Antibody Fv designs against a PqqD family chaperone

The site on this PqqD family peptide modification chaperone, from Actinomycetota, posed a mixed chemical problem. Its helices, strands and loops placed acidic side chains among aliphatic and aromatic ones, so a binder had to cover greasy surface without leaving carboxylates or backbone groups buried and unpaired. All structures and binding outcomes here were computed, and however plausible, they remain unmeasured predictions.

Target sequence: MKTADDRAVEWVDDEAVVLNPETGDLHYLNAQAAIVYALILEHGYEGGLAEARRMFGAEKGFEGQLAELLADMVERGLLVDG

Starting Fv: VH: EVQLQQSGPELVKPGASVKVSCKASGYTFTSYIIYWVKQNHGESLEWIAYIVPASGRSFYNQKFQGKATVTLDKSSSTAFMHLNSLTSEDSAVYYCARFLPVSLFWGQGTLVTVSA VL: QAVVTQESALTTSPGETVTLTCRSSTGAISKDVTVNWVQEKPDHLFSGLIGVRNYRFPGVPARFSGSLTGDKAVLTITGAQTEDEAIYFCALSHRNRWVFGGGTKLTVL

Folding the sequences together gives this model.
């Protein structure tokens, strides 16, 4: 898994809007989703998930939230097979 | 390895213009914002502008509106800042910086000296 | 426009814990403001240290940590080393618009 190469990303502080050029859809990422996406951009998929767990892993229910975020990013084409 | 390589120092006369370049390498240029920052004589810092390489959209600190223009060239992964109508108050070191919420890399700086 | 205030200078010794502070003239630092910490070493060498939610950037030593205490952002160096002698800036950001503090010159003797 990796971030898709041809996405237009606009960052506003710790949030983002991503354009998927294949669908024309705009995807808003709230702060948690945007930070996870940024960590994957910076560290790759496995490294980014490790950093996300270090940053948020003490929060109750984080693994479930992370799984939902990742599934949504795959569905929307923000994450693709590497 | 991530690098932001800025153009060399500029010595110019009042009223002239300069164009500072910032060549990015080692990462996906369109996934990150590029900021431009001024470091004044007293070492104080001010943001000038940022540009979104994915869209080419640029945004300015009101203080630098009309003074600075930022642009980019995706094919060379290079950002540019143009400063016009230079005065001695524009003498400073100028930096580009690559931004994400979880990382911040700085170029080495470009010294601009405006001297009569 | 907000003014961001830092100590102008601090002196510490190797092994000591030192804290650097960062305050906004507008009072409390609201949740929609992000705090970044930046280090300047000699010859204009700038490095990011701490970003959103006090995330320590890759390669930054574990002795650096950020926190928000009351109305202040705080950078803590636990067990300062001589190589930590530098100028430290905080930057408060709202909607990508940054306001930098004046910088704290840290001397390690």

Numbering is sequential along each chain and follows no antibody scheme. Binder residues are labelled heavy or light, and unlabelled residues belong to the target. Each design was made from, and compared with, the incumbent, meaning the best design up to that point.

1. The first design had leucine in place of heavy Phe105 and arginine in place of light Ser93. Predicted verdict: an equivalent binder. The phenylalanine had only grazed Glu42, and the leucine made no lasting contact. The arginine traded the serine's hydrogen bond to Asp13 for one to that residue's backbone, forming no salt bridge. Heavy Ser31 and heavy Pro101 lost contacts at no evident net cost, and the starting Fv remained the incumbent.

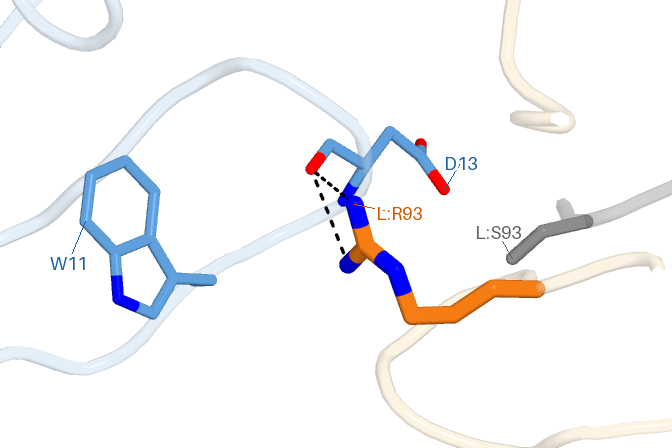
Arginine in place of light Ser93 near Trp11 and Asp13, with the old side chain gray, the new one orange and target residues blue. Throughout, dashed lines are the polar contacts of just the one model drawn; the description keeps to bonds found in a majority of the models.

2. With alanine in place of heavy Pro101 and tryptophan in place of light Tyr55, this design was predicted to underperform the incumbent by far. The proline had rested against Trp11 and Asp14. The tyrosine had lain against Leu39, Glu51 and Met55 while hydrogen-bonding to His43 and Glu51. The variant could not be placed reliably on the target, so losing the proline's rigidity or the tyrosine's hydroxyl was only a possible explanation.

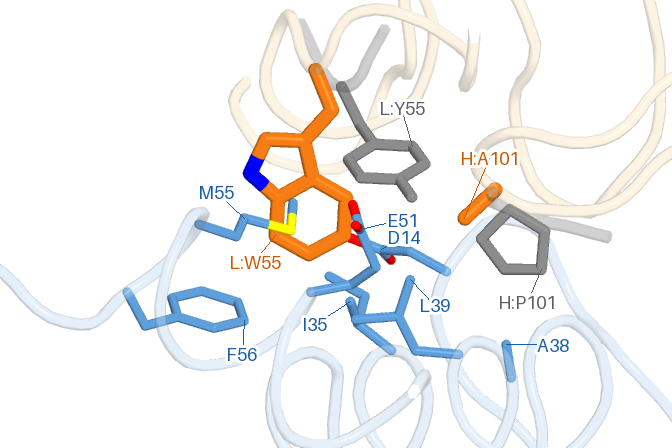
Tryptophan at light 55 and alanine at heavy 101, laid onto the earlier pose near Asp14, Leu39, Glu51 and Met55.

3. Once histidine was in place of heavy Ser31 and asparagine in place of light Arg95, predicted affinity was higher. The histidine kept the serine's backbone hydrogen bond to Trp11 and its contact with Leu41. It also reached Asp5, packing against it and hydrogen-bonding to its backbone. The asparagine preserved the arginine's backbone bond to Asp13. The added reach suggested a benefit from histidine, though neither change was tested alone. Both were carried forward.

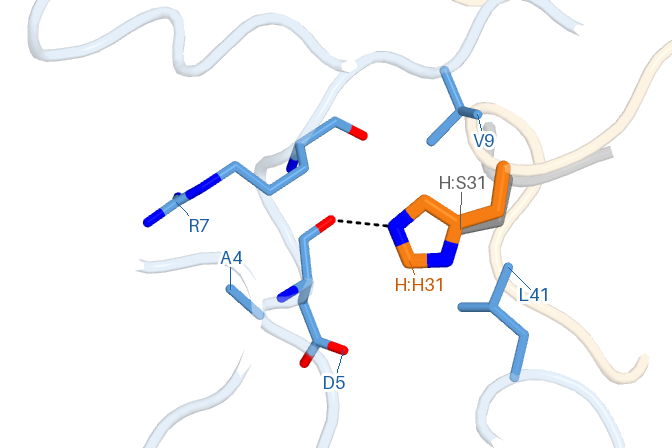
Histidine in place of heavy Ser31, with Ala4, Asp5, Arg7, Val9 and Leu41.

4. Carrying isoleucine in place of heavy Arg98 and asparagine in place of heavy Pro101, the modelled complex appeared far less stable than the incumbent's. The arginine had formed a salt bridge with Glu42, which a hydrocarbon side chain cannot do, and the proline had covered part of Trp11. No trustworthy pose emerged, and either loss could have been responsible.

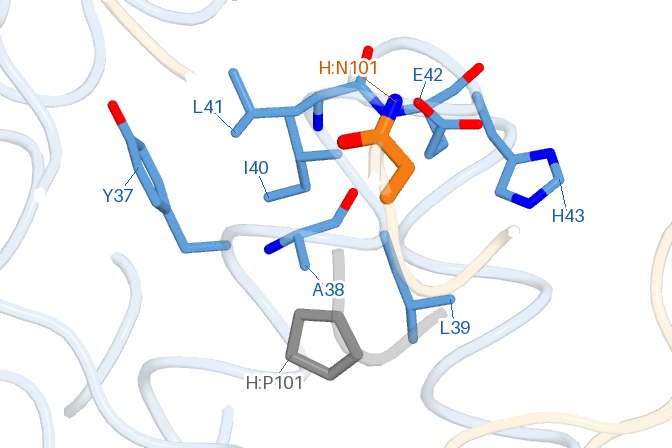
Asparagine in place of heavy Pro101, laid onto the earlier pose beside the target stretch from Tyr37 to His43.

5. Next came threonine in place of heavy Ser55. Predicted verdict: an equivalent binder. Both small hydroxyl residues only brushed Glu10, so the extra methyl group in CDR-H2 apparently found little to engage or obstruct. The serine stayed.

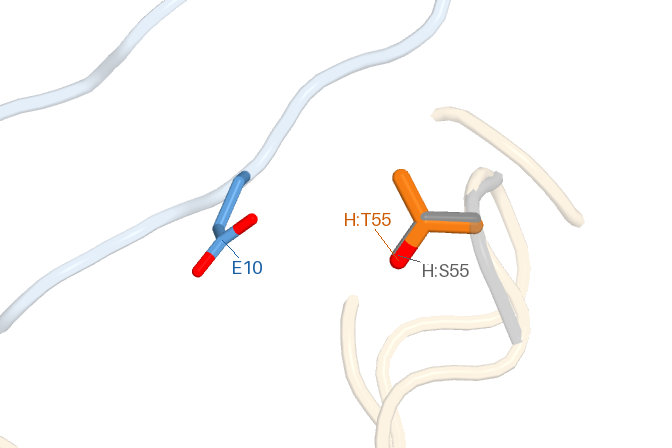
Threonine in place of heavy Ser55, beside Glu10.

6. This design, with valine in place of heavy Ile33 and isoleucine in place of heavy Ala54, was predicted to underperform the incumbent. Heavy 33 still met Trp11 and heavy 54 still met Ala8, so the contacts alone did not explain the decline. The shorter valine may have covered the indole less well, or the bulky isoleucine may have held CDR-H2 away from the target strand.

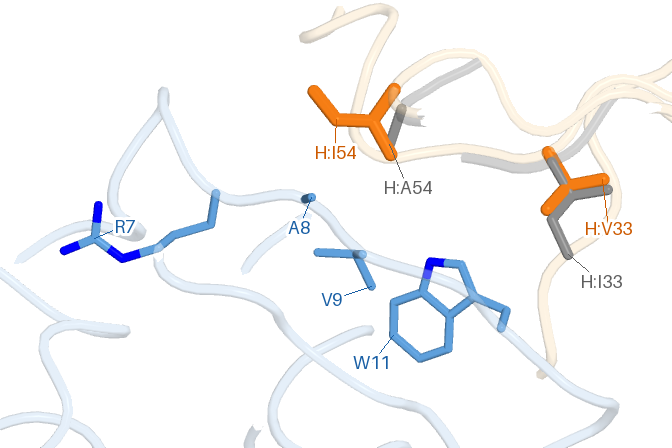
Isoleucine at heavy 54 and valine at heavy 33, with Arg7, Ala8, Val9 and Trp11.

7. Once leucine was in place of heavy Ile33 and isoleucine in place of heavy Leu100, predicted affinity rose. Both positions still packed against Trp11, and heavy 100 kept Ala38, although its contact with Glu42 dropped out in this comparison. These swaps moved a branch point without altering size or hydrophobicity, so a closer fit around the indole was a plausible cause. Their shares could not be separated, and both joined the incumbent.

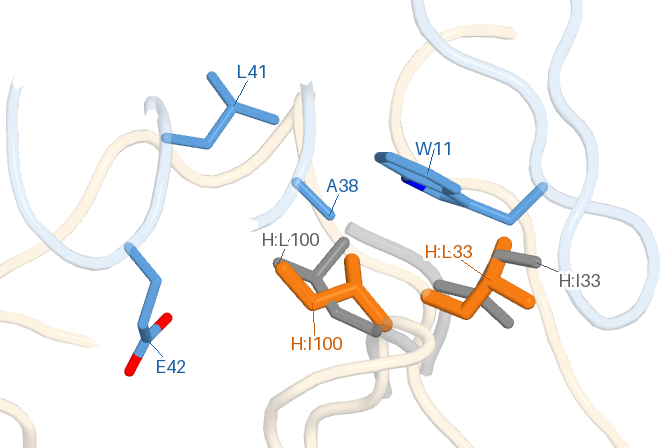
Isoleucine at heavy 100 and leucine at heavy 33, with Trp11, Ala38, Leu41 and Glu42.

8. Carrying glycine in place of heavy Val102 and serine in place of light Arg53, the modelled complex appeared far less stable. The valine had covered Ala38 and Leu39, and the long arginine had lain against Ile35 and Phe56. Neither replacement held a steady contact, which probably left this hydrophobic helical surface poorly covered. Heavy His31 also lost its hold on Asp5 and Arg7.

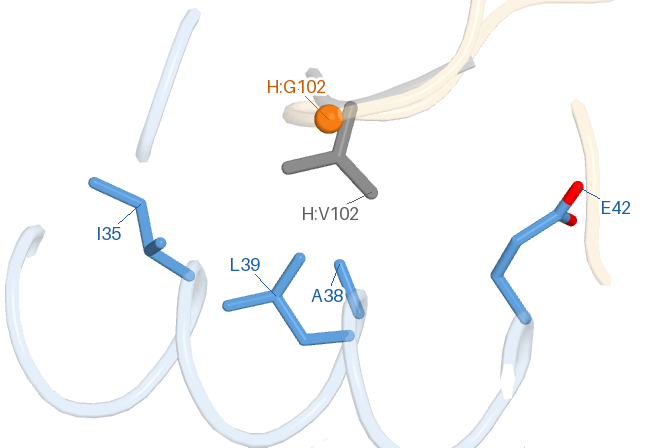
Glycine in place of heavy Val102, with Ile35, Ala38, Leu39 and Glu42.

9. The next design had glutamine in place of light Asn96. Predicted verdict: an impaired binder. The asparagine had hydrogen-bonded to the backbone of both Trp11 and Asp13. Glutamine kept the Asp13 bonds and the contact with Val12 but merely packed against Trp11, suggesting that one extra methylene put the amide out of register. The bond from light Ser93 to Asp13 and the contact of heavy Pro101 with Asp14 also disappeared.

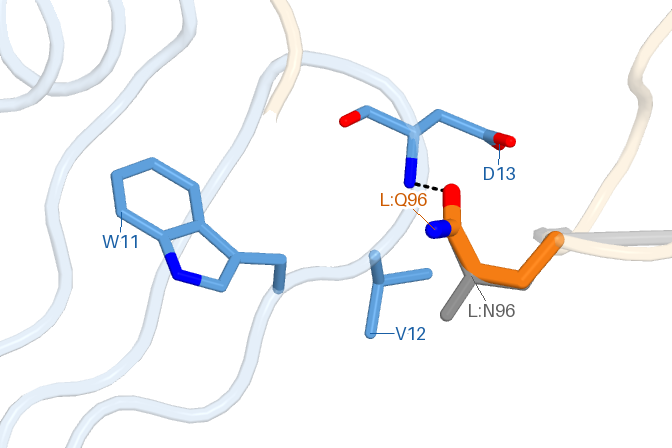
Glutamine in place of light Asn96, with Trp11, Val12 and Asp13.

10. With glycine in place of heavy Ala54, this design was predicted to outperform the incumbent. The alanine had packed against Ala8, which glycine scarcely touched, but heavy Thr30 gained a hydrogen bond to the backbone of Arg7 and a backbone-to-backbone bond with Val9. Removing the methyl probably let the heavy chain settle closer to the strand, consistent with the decline when isoleucine occupied this position in design 6. The glycine was carried forward.

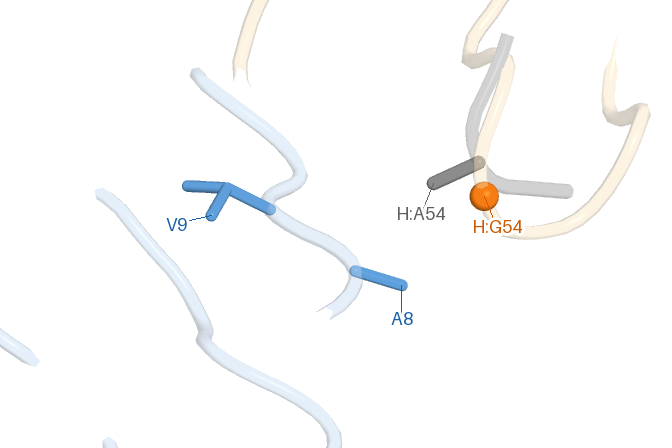
Glycine in place of heavy Ala54, with Ala8 and Val9.

11. Once alanine was in place of heavy Leu33 and arginine in place of light Tyr55, predicted affinity was far lower. The alanine no longer reached Trp11. The arginine kept only Met55, giving up Leu39 and the tyrosine's bonds to His43 and Glu51. Despite its charge, it formed no salt bridge with Glu51. Contacts from heavy Ile100 to Ala38 and light Arg53 to Ile35 went too, suggesting that both chains had loosened.

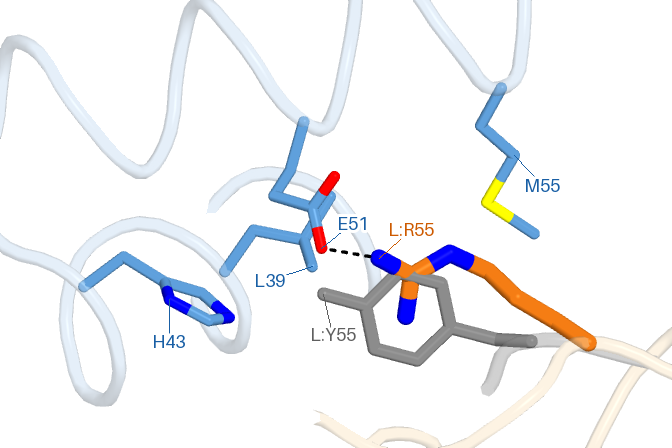
Arginine in place of light Tyr55, with Leu39, His43, Glu51 and Met55.

12. Carrying isoleucine in place of heavy Val102 and tryptophan in place of light Val52, the modelled complex appeared about as stable as the incumbent's. The isoleucine added Glu42 to Ala38 and Leu39. The tryptophan kept Asp14 and Ile35, hydrogen-bonded to Asp14, and reached Met55 and Phe56. However, light Arg53 lost Ile35 and Met55, so the indole seemed largely to take over surface that was already covered. Neither change was kept.

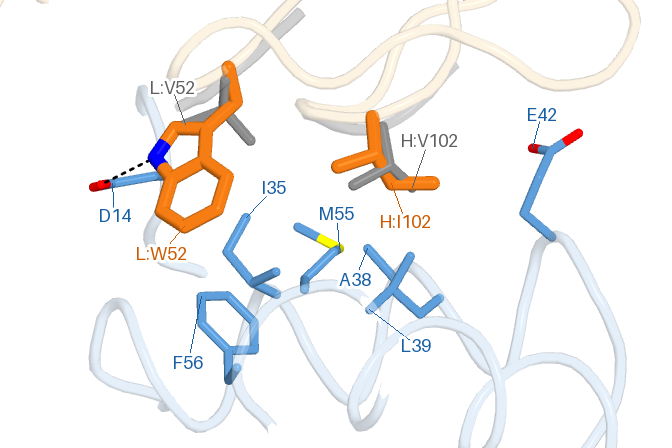
Tryptophan at light 52 and isoleucine at heavy 102, with Asp14, Ile35, Ala38, Leu39, Glu42, Met55 and Phe56.

13. Another design put glycine in place of both heavy Ser103 and light Ser93. Predicted verdict: a greatly impaired binder. The heavy serine's hydrogen bond and packing with Glu42 vanished, whereas light 93 only skimmed Asp13 before and after. Neighbouring contacts shifted, with heavy Phe99 gaining Trp11 and heavy Val102 losing Ala38. Depriving the carboxylate of a donor was the likelier cause, though two glycines could also have loosened the loops.

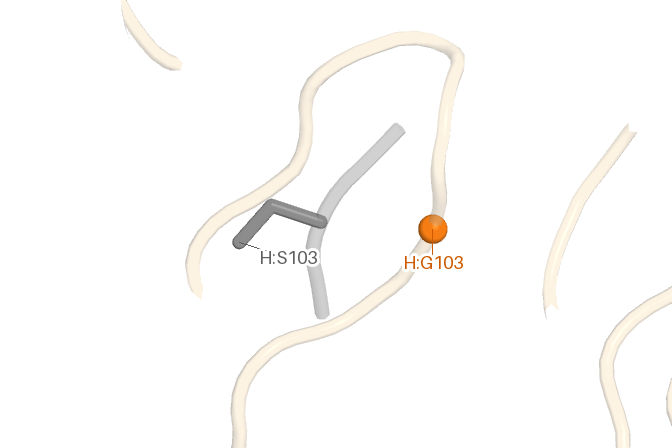
Glycine in place of heavy Ser103, with the old binder laid onto the new pose and no target residue near enough to draw.

14. This design, with asparagine in place of light Val52 and tyrosine in place of light Pro58, was predicted to underperform the incumbent. The asparagine hydrogen-bonded to Asp14 but gave up the valine's hydrophobic contact with Ile35. The tyrosine kept the proline's contact with His43 and added Glu51. Across the interface, heavy Thr30 lost its bonds to Arg7 and Val9, so the local gains may have come with a less favorable seating.

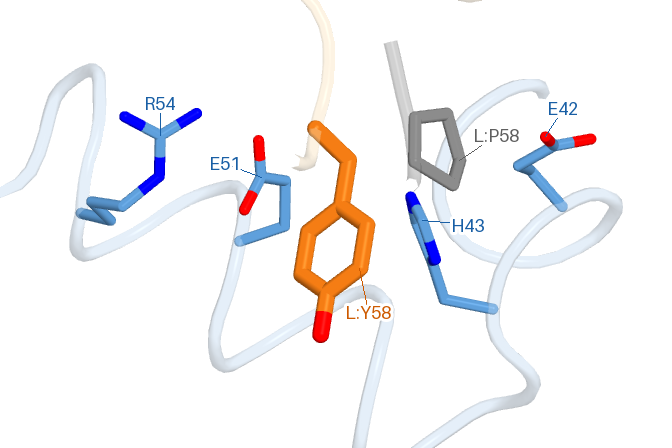
Tyrosine in place of light Pro58, with Glu42, His43, Glu51 and Arg54.

15. Once asparagine was in place of heavy Tyr32 and methionine in place of light Pro58, predicted affinity fell. The asparagine lost the tyrosine's hydrogen bond to Glu42, presumably being too short, and only grazed Val9 and Trp11. The methionine touched both His43 and Glu51, while heavy His31 let go of Ala4 and Asp5. As in design 14, a larger residue at light 58 accompanied a decline, but its own part was unresolved.

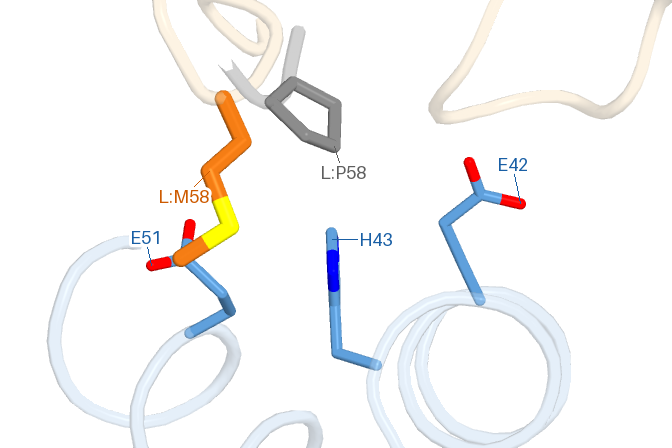
Methionine in place of light Pro58, with Glu42, His43 and Glu51.

16. Carrying leucine in place of both heavy Val52 and light Tyr55, the modelled complex appeared less stable. Heavy 52 packed against Glu10 as before. The light-chain leucine met Met55 and Phe56 but lost Leu39 and could not hydrogen-bond to His43 or Glu51. Hydrophobic bulk alone seemed a poor substitute for a ring bearing a hydroxyl, though the heavy change may have contributed.

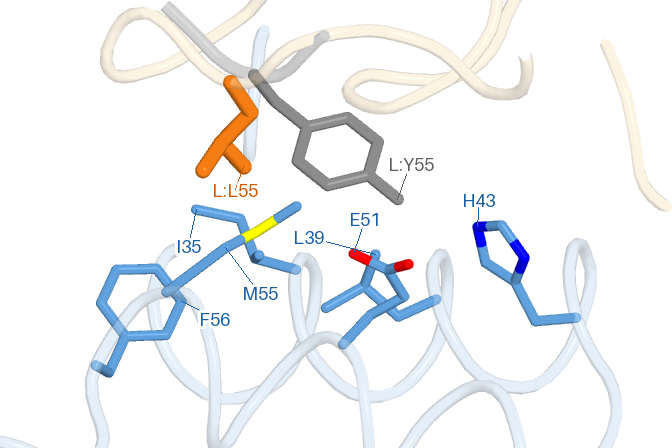
Leucine in place of light Tyr55, with Ile35, Leu39, His43, Glu51, Met55 and Phe56.

Design 10 was the best overall, with a confidently modelled interface and far better predicted binding than the start. It carried heavy His31, Leu33, Gly54 and Ile100, together with light Asn95.

Final Fv: VH: EVQLQQSGPELVKPGASVKVSCKASGYTFTHYLIYWVKQNHGESLEWIAYIVPGSGRSFYNQKFQGKATVTLDKSSSTAFMHLNSLTSEDSAVYYCARFIPVSLFWGQGTLVTVSA VL: QAVVTQESALTTSPGETVTLTCRSSTGAISKDVTVNWVQEKPDHLFSGLIGVRNYRFPGVPARFSGSLTGDKAVLTITGAQTEDEAIYFCALSHNNRWVFGGGTKLTVL

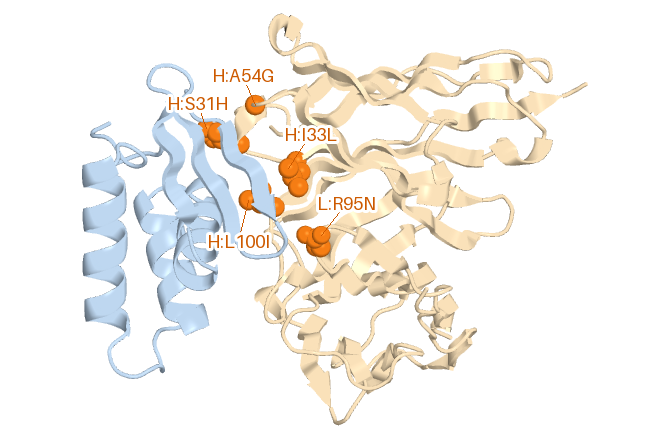
The whole final complex, with the target pale blue, the binder pale orange and side chains that differ from the start as orange spheres.

The predictions favored close-fitting aliphatic cover for Trp11, from leucine at heavy 33, isoleucine at heavy 100 and proline at heavy 101. The helical patch from Ile35 to Phe56 suited valine or isoleucine at heavy 102, a hydrophobic residue at light 52 and the long arginine at light 53. Tyrosine at light 55 combined packing with bonds to His43 and Glu51, and every design replacing it fared worse, though always with a second change.

Among the polar contacts, the predictions favored keeping heavy Tyr32, Arg98 and Ser103 around Glu42, while heavy Arg57, never varied, paired with Glu10. The target's exposed backbone suited histidine at heavy 31, asparagine at light 96, and glycine at heavy 54 to make room for bonding by heavy Thr30. They disfavored lengthening the light 96 amide, crowding heavy 54, stripping hydrophobic cover or removing a partner of Glu42. Added bulk that merely displaced a neighbour's contacts brought no predicted gain.